# What a DUF6318 domain asks of a minibinder

The target is a DUF6318 domain-containing protein from Nocardioides, and the binder is a minibinder of 63 residues. No binding was measured for anything described here: the structures and the outcomes alike are computed predictions.

Target sequence: MIGDVSRTRAVLVALLLSTVGLAGCTDDDPEPAPPLPTTEAPTSPSATTAAPEDPEETVRAWVEARNAALQDGDMAAVRSLTSPTCRSCAGILDPIETVYKNGGHFETAGWTVQAANLKSQTDKSATVSTGLEFAEGRTVPEAGAKPVTYEAEKHIVVFKLRLTNDGWQVRFIGFVS

Starting binder, the first baseline: SSSSYEELKEKMFRYLREELGLSEEKAKKVIKIYEKYFLEGDDPEYFYFNPQMLAILVKIYAD

Co-folded model of the target and the binder:
């Protein structure tokens, strides 16, 4: 009853995989966990989308997480890459959450990073300039509502980031054009 | 404030009034919300006309 092990088995299975070293070699498997690329693989999936040391990759992950939020309203990934004090981020993200709370949805591919350039970086902050394409699409702002339609656009967007204990976070988004 | 910022606000106002059909009062409300989110600090150069954002903000905050 208690002590169900179905979930905890995953840990044991991972250890069993490390016993594969016998494949066709006479040497036993002295390598405990062969570099089955797994070394980096599962690595804490919680922040799997962002590399803490790379601001540009963080921006790309942020844009992809925003696109994912458009598809199902799950804001967790994009907010995990976002400083809670970022007012401009709230202006972009809060409408998405509100639409889903009202029973609406989005019909759009979202944003695509056409170019990204790191403009400056210190040990605690970074600035990344991007060329973004905003896909055409529609927003149904609440259940049963008339859709709002929009055309594709291209914009230059600046992301400013801060480094935290959990990696880089977007702290400011500015639309240059 | 620069004239380019005032031109952007006028462009947003016309879009809200003429393309989206908002009353003057609602259009001004949407512009204030947009400014609250996007006109941060001393960086007015990051303020631009974004029809996609305005259309969404109208439906959420000004119906």
């Amino acid at each position: 009853m208690i002590g169900d092990v179905s979930r905890t088995r995953a840990v044991l299975v991972a250890l069993l995989l490390s016993t594969v070293g016998l494949a066709g070699c006479t040497d036993d498997d002295p390598e405990p966990a062969p570099p089955l690329p797994t070394t980096e693989a599962p690595t804490s999936p919680s922040a799997t989308t962002a590399a803490p040391e790379d601001p540009e990759e963080t921006v790309r992950a942020w844009v992809e997480a925003r696109n994912a939020a458009l598809q199902d309203g799950d804001m967790a990934a994009v907010r995990s890459l976002t400083s809670p004090t970022c007012r401009s981020c709230a202006g972009i993200l809060d409408p998405i959450e509100t639409v889903y709370k009202n029973g609406g949805h989005f019909e759009t591919a979202g944003w695509t990073v056409q170019a990204a350039n790191l403009k400056s970086q210190t040990d605690k902050s970074a600035t990344v300039s991007t060329g973004l394409e905003f896909a055409e699409g529609r927003t149904v702002p609440e259940a049963g509502a008339k859709p709002v339609t929009y055309e594709a656009e291209k914009h230059i967007v600046v992301f400013k980031l801060r480094l935290t204990n959990d990696g880089w976070q977007v702290r400011f988004i500015g639309f240059v054009s | 404030s620069s004239s380019s910022y005032e031109e952007l606000k006028e462009k947003m106002f016309r879009y809200l009034r003429e393309e989206l059909g908002l009353s003057e009062e609602k259009a001004k409300k949407v512009i204030k919300i947009y400014e609250k989110y996007f006109l941060e600090g001393d960086d007015p150069e990051y303020f631009y006309f974004n029809p996609q954002m305005l259309a969404i903000l109208v439906k959420i905050y000004a119906d």

## 1. Q52K

Should we expect Q52K, a replacement in the binder's third helix, to boost binding? No, a decline is predicted, so the starting design remains the baseline.

In the baseline, the binder's Q52 lies against the target's F134 and Y150, and its side chain hydrogen-bonds to the backbone of the target's E151. For K52 the predicted placement is too uncertain to read new contacts from. A likely reason for the decline is that lysine gives up glutamine's neutral amide, which suits a site offering both aromatic rings and a polar backbone.

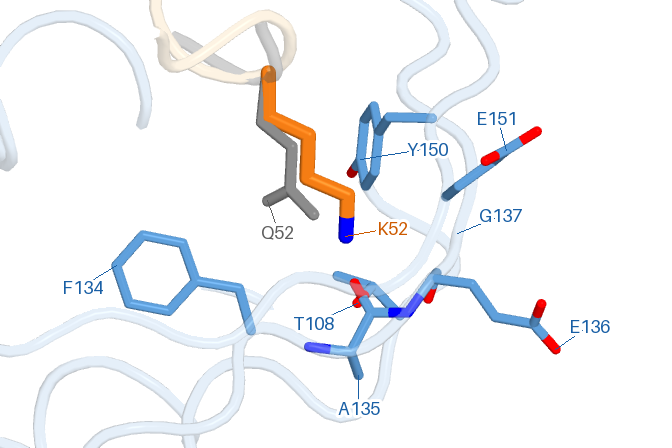
Q52K laid onto the earlier design's pose, with the old side chain in gray, the new one in orange and target residues including F134, Y150 and E151 in blue. The close-ups each come from a single predicted structure, whose polar contacts are dashed; only those that persist from model to model count as bonds in the text.

## 2. Q52F

Does Q52F damage binding to the target? It does; binding is predicted to suffer, and the baseline is unchanged.

The same glutamine is at stake, with its packing on the target's F134 and Y150 and its hydrogen bond to E151's backbone. Phenylalanine might seem a natural partner for two aromatic residues, but its side chain cannot hydrogen-bond as glutamine's amide does. That loss probably matters, though the mutant's pose is not dependable enough to show what F52 touches instead.

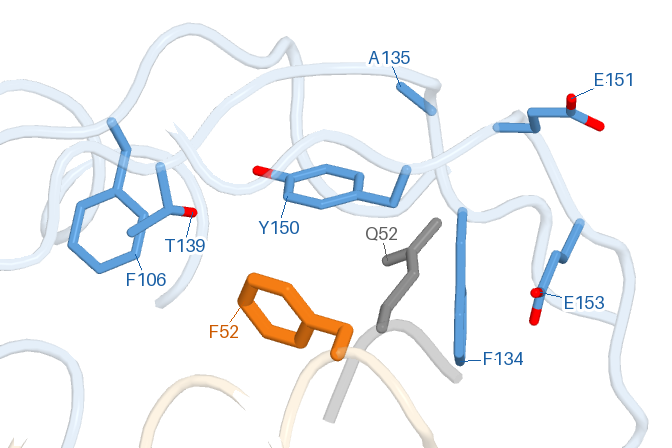
Q52F beside target residues including F134, Y150, E151 and E153.

## 3. Q52G

Could Q52G give the binder a tighter hold on the target? No, a looser hold is predicted, and the starting design stays in place.

Glycine has no side chain to cover the target's F134 and Y150 or to reach E151's backbone. Losing both roles of Q52 is a plausible cause of the decline. The mutant's predicted pose is again uncertain, so the replacement's actual surroundings remain unclear.

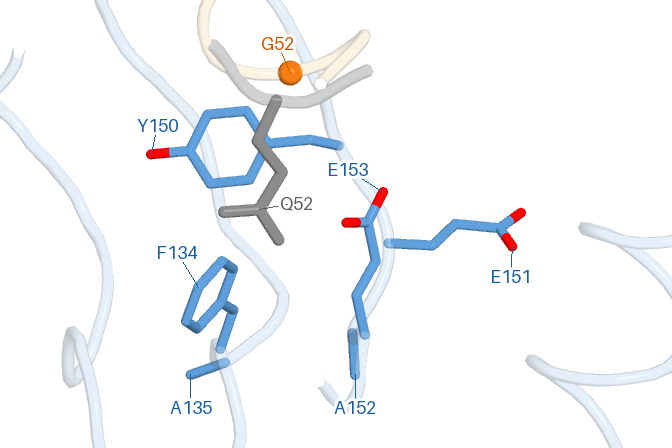
Q52G beside target residues including F134, Y150 and E151.

## 4. F38M + F47Y

If the F38M + F47Y mutant were built, would it beat the baseline? Probably not; it is predicted to fall short, and the baseline carries on.

The binder's F38, in helix 2, packs against the target's S88, G91, I92 and F175. F47, in a loop, only grazes F175. Methionine keeps F38's apolar character but loses its flat aromatic ring, which may suit this surface better. Neither new side chain has a trustworthy position, and because the replacements came together, the blame cannot be divided between them.

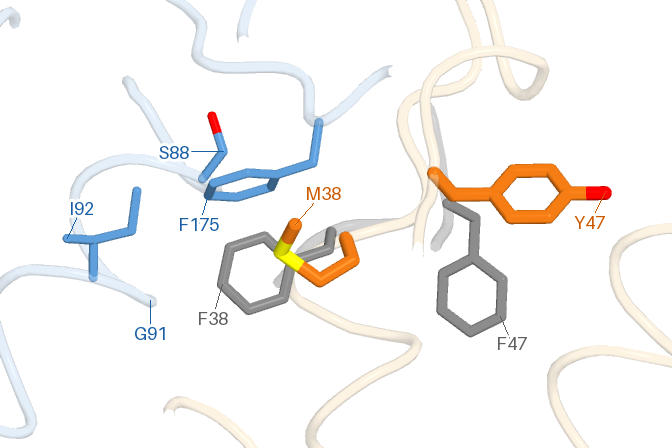
F38M + F47Y laid onto the earlier design's pose, with the target's S88, G91, I92 and F175.

## 5. Y37Q + F47L

Would Y37Q + F47L hurt how this binder sticks to the target? Yes, it's predicted to hurt, so the starting design is still the one to beat.

Y37 sits in helix 2 and packs on the target's A90 and G91, while F47 makes its slight loop contact with F175. Both replacements remove an aromatic ring, a shared loss that could weaken the interface. The pose is too unsure to confirm this, and the pair does not reveal which change matters more.

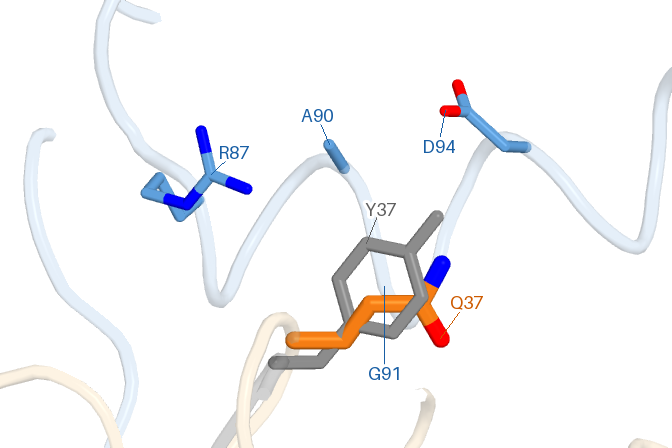
Y37Q beside the target's R87, A90, G91 and D94.

## 6. E19K

If we make E19K, do we lose affinity? No, we gain it, by a large predicted margin. This mutant becomes the new baseline.

Position 19 is in helix 1, and neither the old glutamate nor the new lysine holds a steady contact with the target. Direct contacts therefore don't explain the gain. The replacement does reverse a charge, from negative to positive, and the target has acidic residues at the site, such as E151 and E153. A more favorable attraction over some distance is possible, but it remains a guess.

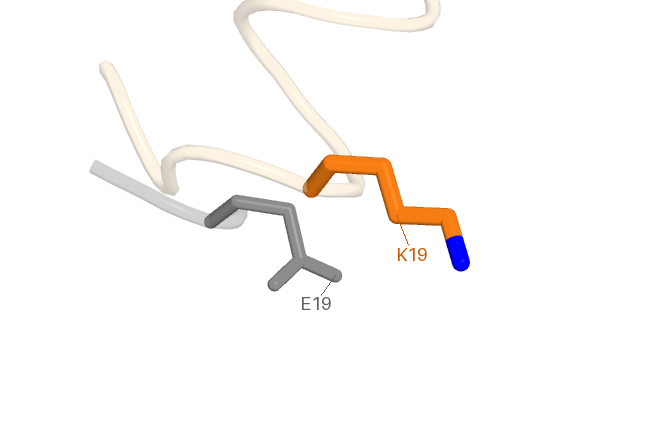
E19K, with no target residue close enough to be drawn.

## 7. I60M

With K19 now in place, should we expect I60M to boost binding? No, expect a steep decline by prediction; the E19K baseline stands.

I60, in helix 3, packs on the target's P95 and V99. M60 still packs on P95 but exchanges V99 for T98. Both side chains are apolar, so the difference may lie in shape: isoleucine is compact and branched, methionine long and flexible. The modest shift in contacts does not by itself account for so large a drop.

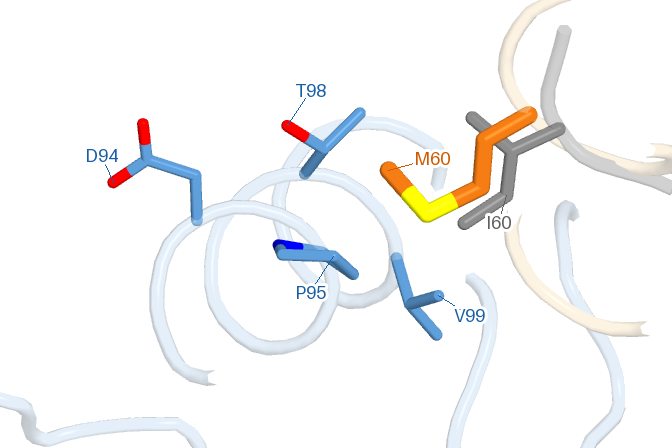
I60M beside the target's D94, P95, T98 and V99.

## 8. Y34F + M53V

Does Y34F + M53V damage binding to the target? It does; binding is predicted to suffer badly, and the baseline does not move.

Y34, in helix 2, brushes the target's F175. M53, in helix 3, packs on I92. Phenylalanine lacks tyrosine's hydroxyl, and valine is shorter than methionine, so M53V may leave I92 less well covered. Neither replacement settles into a reliable predicted position, however, and the two effects cannot be separated.

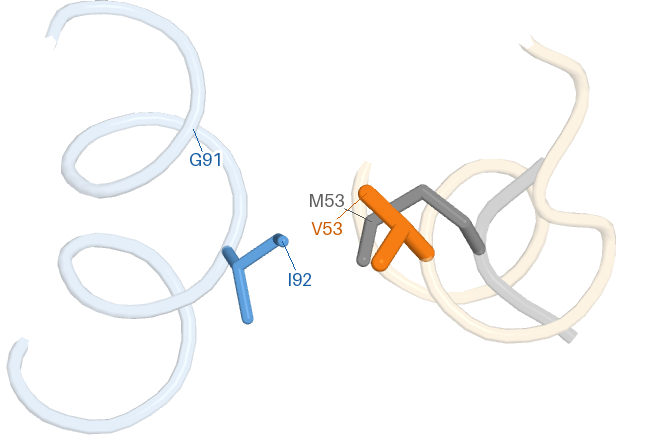
M53V beside the target's G91 and I92.

## 9. F47V

Could F47V, on its own, give the binder a tighter hold on the target? No, a much looser hold is predicted, and E19K remains the baseline.

The loop residue F47 has only a faint contact with the target's F175, so the contacts alone would not suggest such a large penalty. Valine is smaller and has no aromatic ring, and losing that bulk may matter. With no dependable pose for the mutant, the explanation stays tentative.

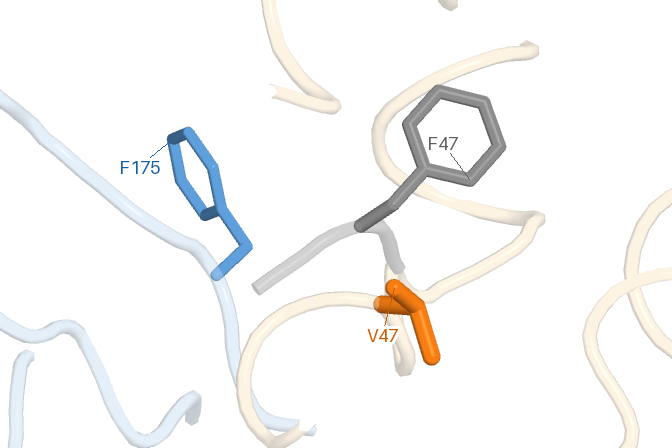
F47V beside the target's F175.

## 10. Y48S

If the Y48S mutant were built, would it beat the baseline? Most likely, yes: binding is predicted to improve, and E19K + Y48S is the new baseline.

Y48 is a loop residue that packs on the target's F175, V176 and S177, and its backbone hydrogen-bonds with F175's backbone. S48 keeps that backbone link and the packing on F175 and S177, but gives up V176. Its side chain also gains hydrogen bonds to the backbones of F175 and S177. The improvement suggests that tyrosine's bulk is not needed here and that a small residue fits well.

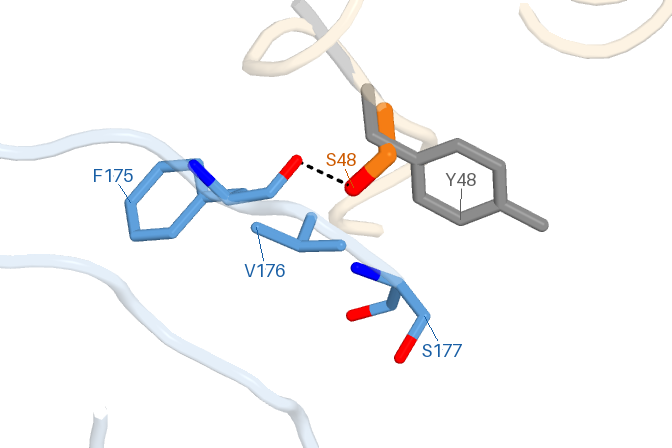
Y48S beside the target's F175, V176 and S177.

## 11. F49I

Would F49I hurt how this binder sticks to the target? No, likely no real effect: the mutant is predicted to be about even, and the baseline is kept.

Both F49 and I49 are loop residues that lightly touch the target's H155. Elsewhere, the binder's Y37 gains a hydrogen bond to D94, while M53 moves its packing from I92 to F175. With so little contact at position 49, a change from one apolar side chain to another may simply have little to disturb.

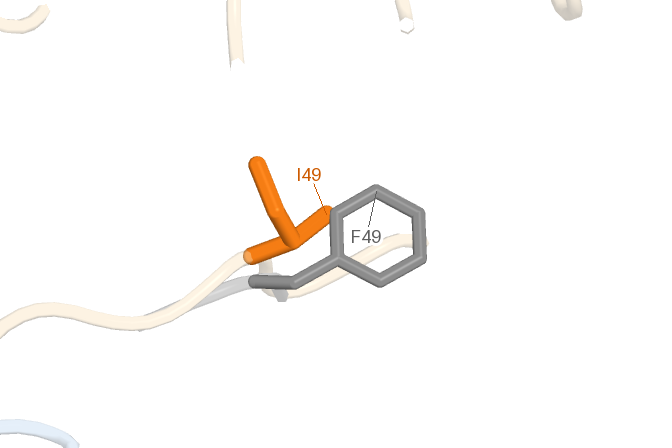
F49I, with no target residue close enough to be drawn.

## 12. E40M + S48A

If we make E40M + S48A, do we lose affinity? No, we gain it, according to the prediction. Both replacements join E19K in the new baseline.

The loop residue E40 forms a salt bridge with the target's R87 and packs on F172; M40 packs on R87 instead. A48 loses serine's side-chain hydrogen bonds but keeps the backbone link to F175 and packs on F175, V176 and S177. Q52 also loses its packing on E153. Greater apolar character may outweigh the lost polar contacts, but the pair cannot show which replacement brings the gain, or whether both do.

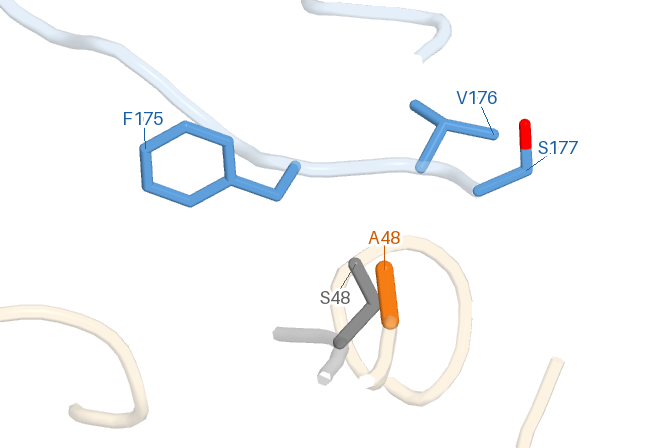
S48A beside the target's F175, V176 and S177.

## 13. E45K

Should we expect E45K to boost binding? No, a large decline is predicted, and the baseline with K19, M40 and A48 holds.

The loop residue E45 packs on the target's V176, whereas K45 only skims F175 and V176. Meanwhile, the backbone of the binder's K36 gains a hydrogen bond to R87, F47 gains a backbone-to-backbone one with F175, and Q52 packs on E153. These additions evidently don't compensate. The weaker packing on V176 may contribute, though it seems a small cause for so large a loss.

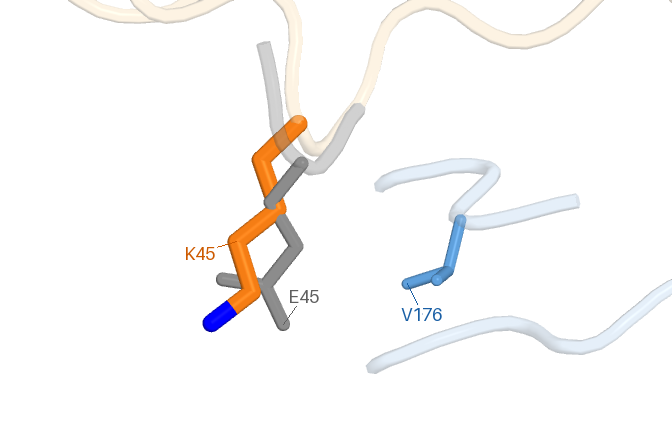
E45K beside the target's V176.

## 14. F47V on the newer baseline

Does F47V damage binding now that the surrounding residues have changed? It does; binding is again predicted to suffer, and the baseline stays put.

This time the pose can be read. V47 gains a backbone-to-backbone hydrogen bond with the target's F175, as does the neighboring Y46, and Q52 packs on E153. A48, however, loses its packing on V176. The extra hydrogen bonds do not rescue the mutant, which fits the idea that phenylalanine's aromatic bulk is useful at position 47.

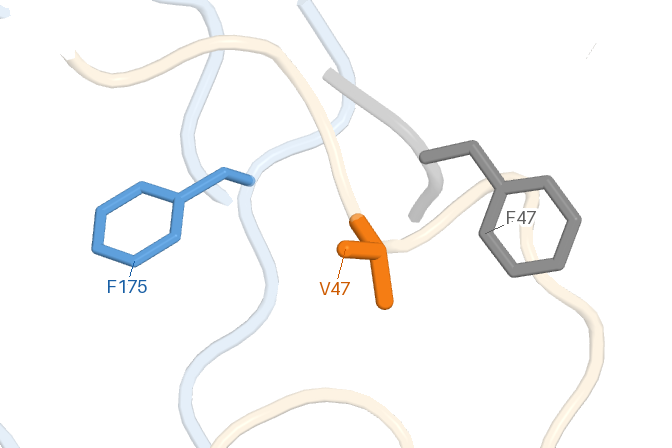
F47V beside the target's F175.

## 15. K36D

Could K36D give the binder a tighter hold on the target? No, a looser hold is predicted, so the baseline is retained.

K36, in helix 2, lightly touches the target's R87, and so does D36. On charge alone, aspartate should be the better neighbor for a positive arginine, yet the prediction goes the other way. The contacts do not explain why.

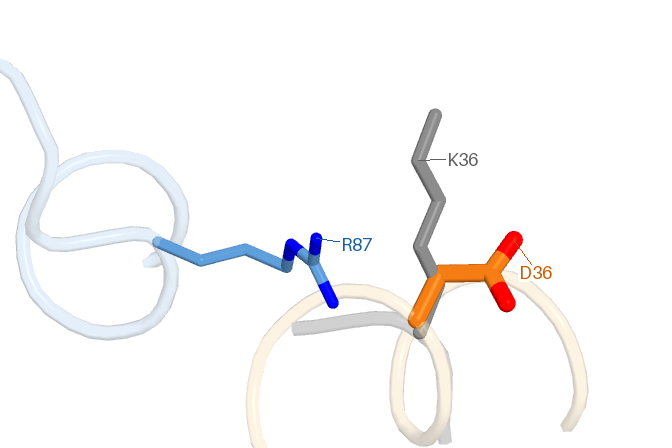
K36D beside the target's R87.

## 16. K59I

If the K59I mutant were built, would it beat the baseline? Probably not; the two are predicted to be about even, and the baseline keeps K59.

K59, in helix 3, packs on the target's P141 and V148. I59 holds both and adds T139, while Q52 gains packing on E153. More contacts do not bring a clear gain here, perhaps because lysine's long carbon chain already covers this apolar patch adequately.

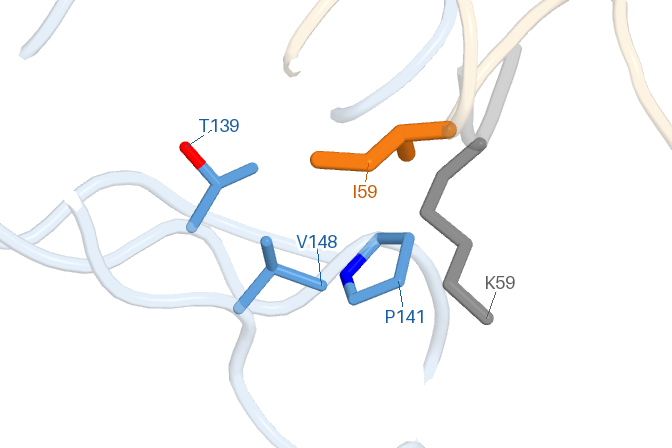
K59I beside the target's T139, P141 and V148.

## The final design

The overall best is the last baseline, which carries E19K, E40M and Y48A relative to the start. It is predicted to bind far better than the starting design, with a confidently predicted interface.

Final binder: SSSSYEELKEKMFRYLREKLGLSEEKAKKVIKIYEKYFLMGDDPEYFAFNPQMLAILVKIYAD

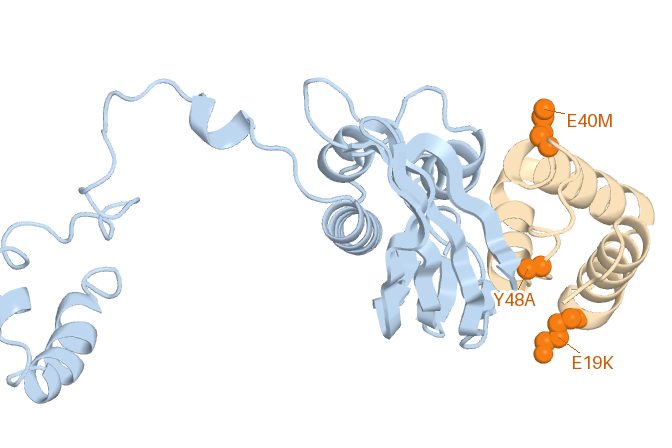
The whole final complex, with the target in pale blue, the binder in pale orange and the side chains that differ from the start as orange spheres.

## What this target wants from a binder

The predictions favor a glutamine at position 52, where it can pack on the target's F134 and Y150 and also hydrogen-bond to nearby backbone. Charged, aromatic and side-chain-free replacements all fall short there.

In helix 2, keeping aromatic residues at 37 and 38, against the target's stretch from R87 to I92, is the cautious choice. The evidence comes from paired replacements, so it is suggestive only. Phenylalanine at 47 has firmer support, since valine loses on two different baselines despite F47's slight contact.

In helix 3, I60 is favored over methionine beside P95 and its neighbors. M53 covers I92 and is worth keeping, though its only test was paired with Y34F. Position 59 accepts lysine or isoleucine, and position 49 accepts phenylalanine or isoleucine.

Along the target's strand from F175 to S177, a small residue at 48 is favored over tyrosine. Alanine arrived alongside E40M, so neither its edge over serine nor methionine's merit at 40 is established separately.

Charge needs care at each position. Lysine is strongly favored at 19, and in the final design it forms a predicted salt bridge with the target's E151, a contact not steady when the replacement was first made. Yet lysine is strongly disfavored at 45, and aspartate is disfavored at 36. The advice is to avoid judging a replacement by its charge or its number of contacts alone: several mutants gain contacts without any predicted gain in binding.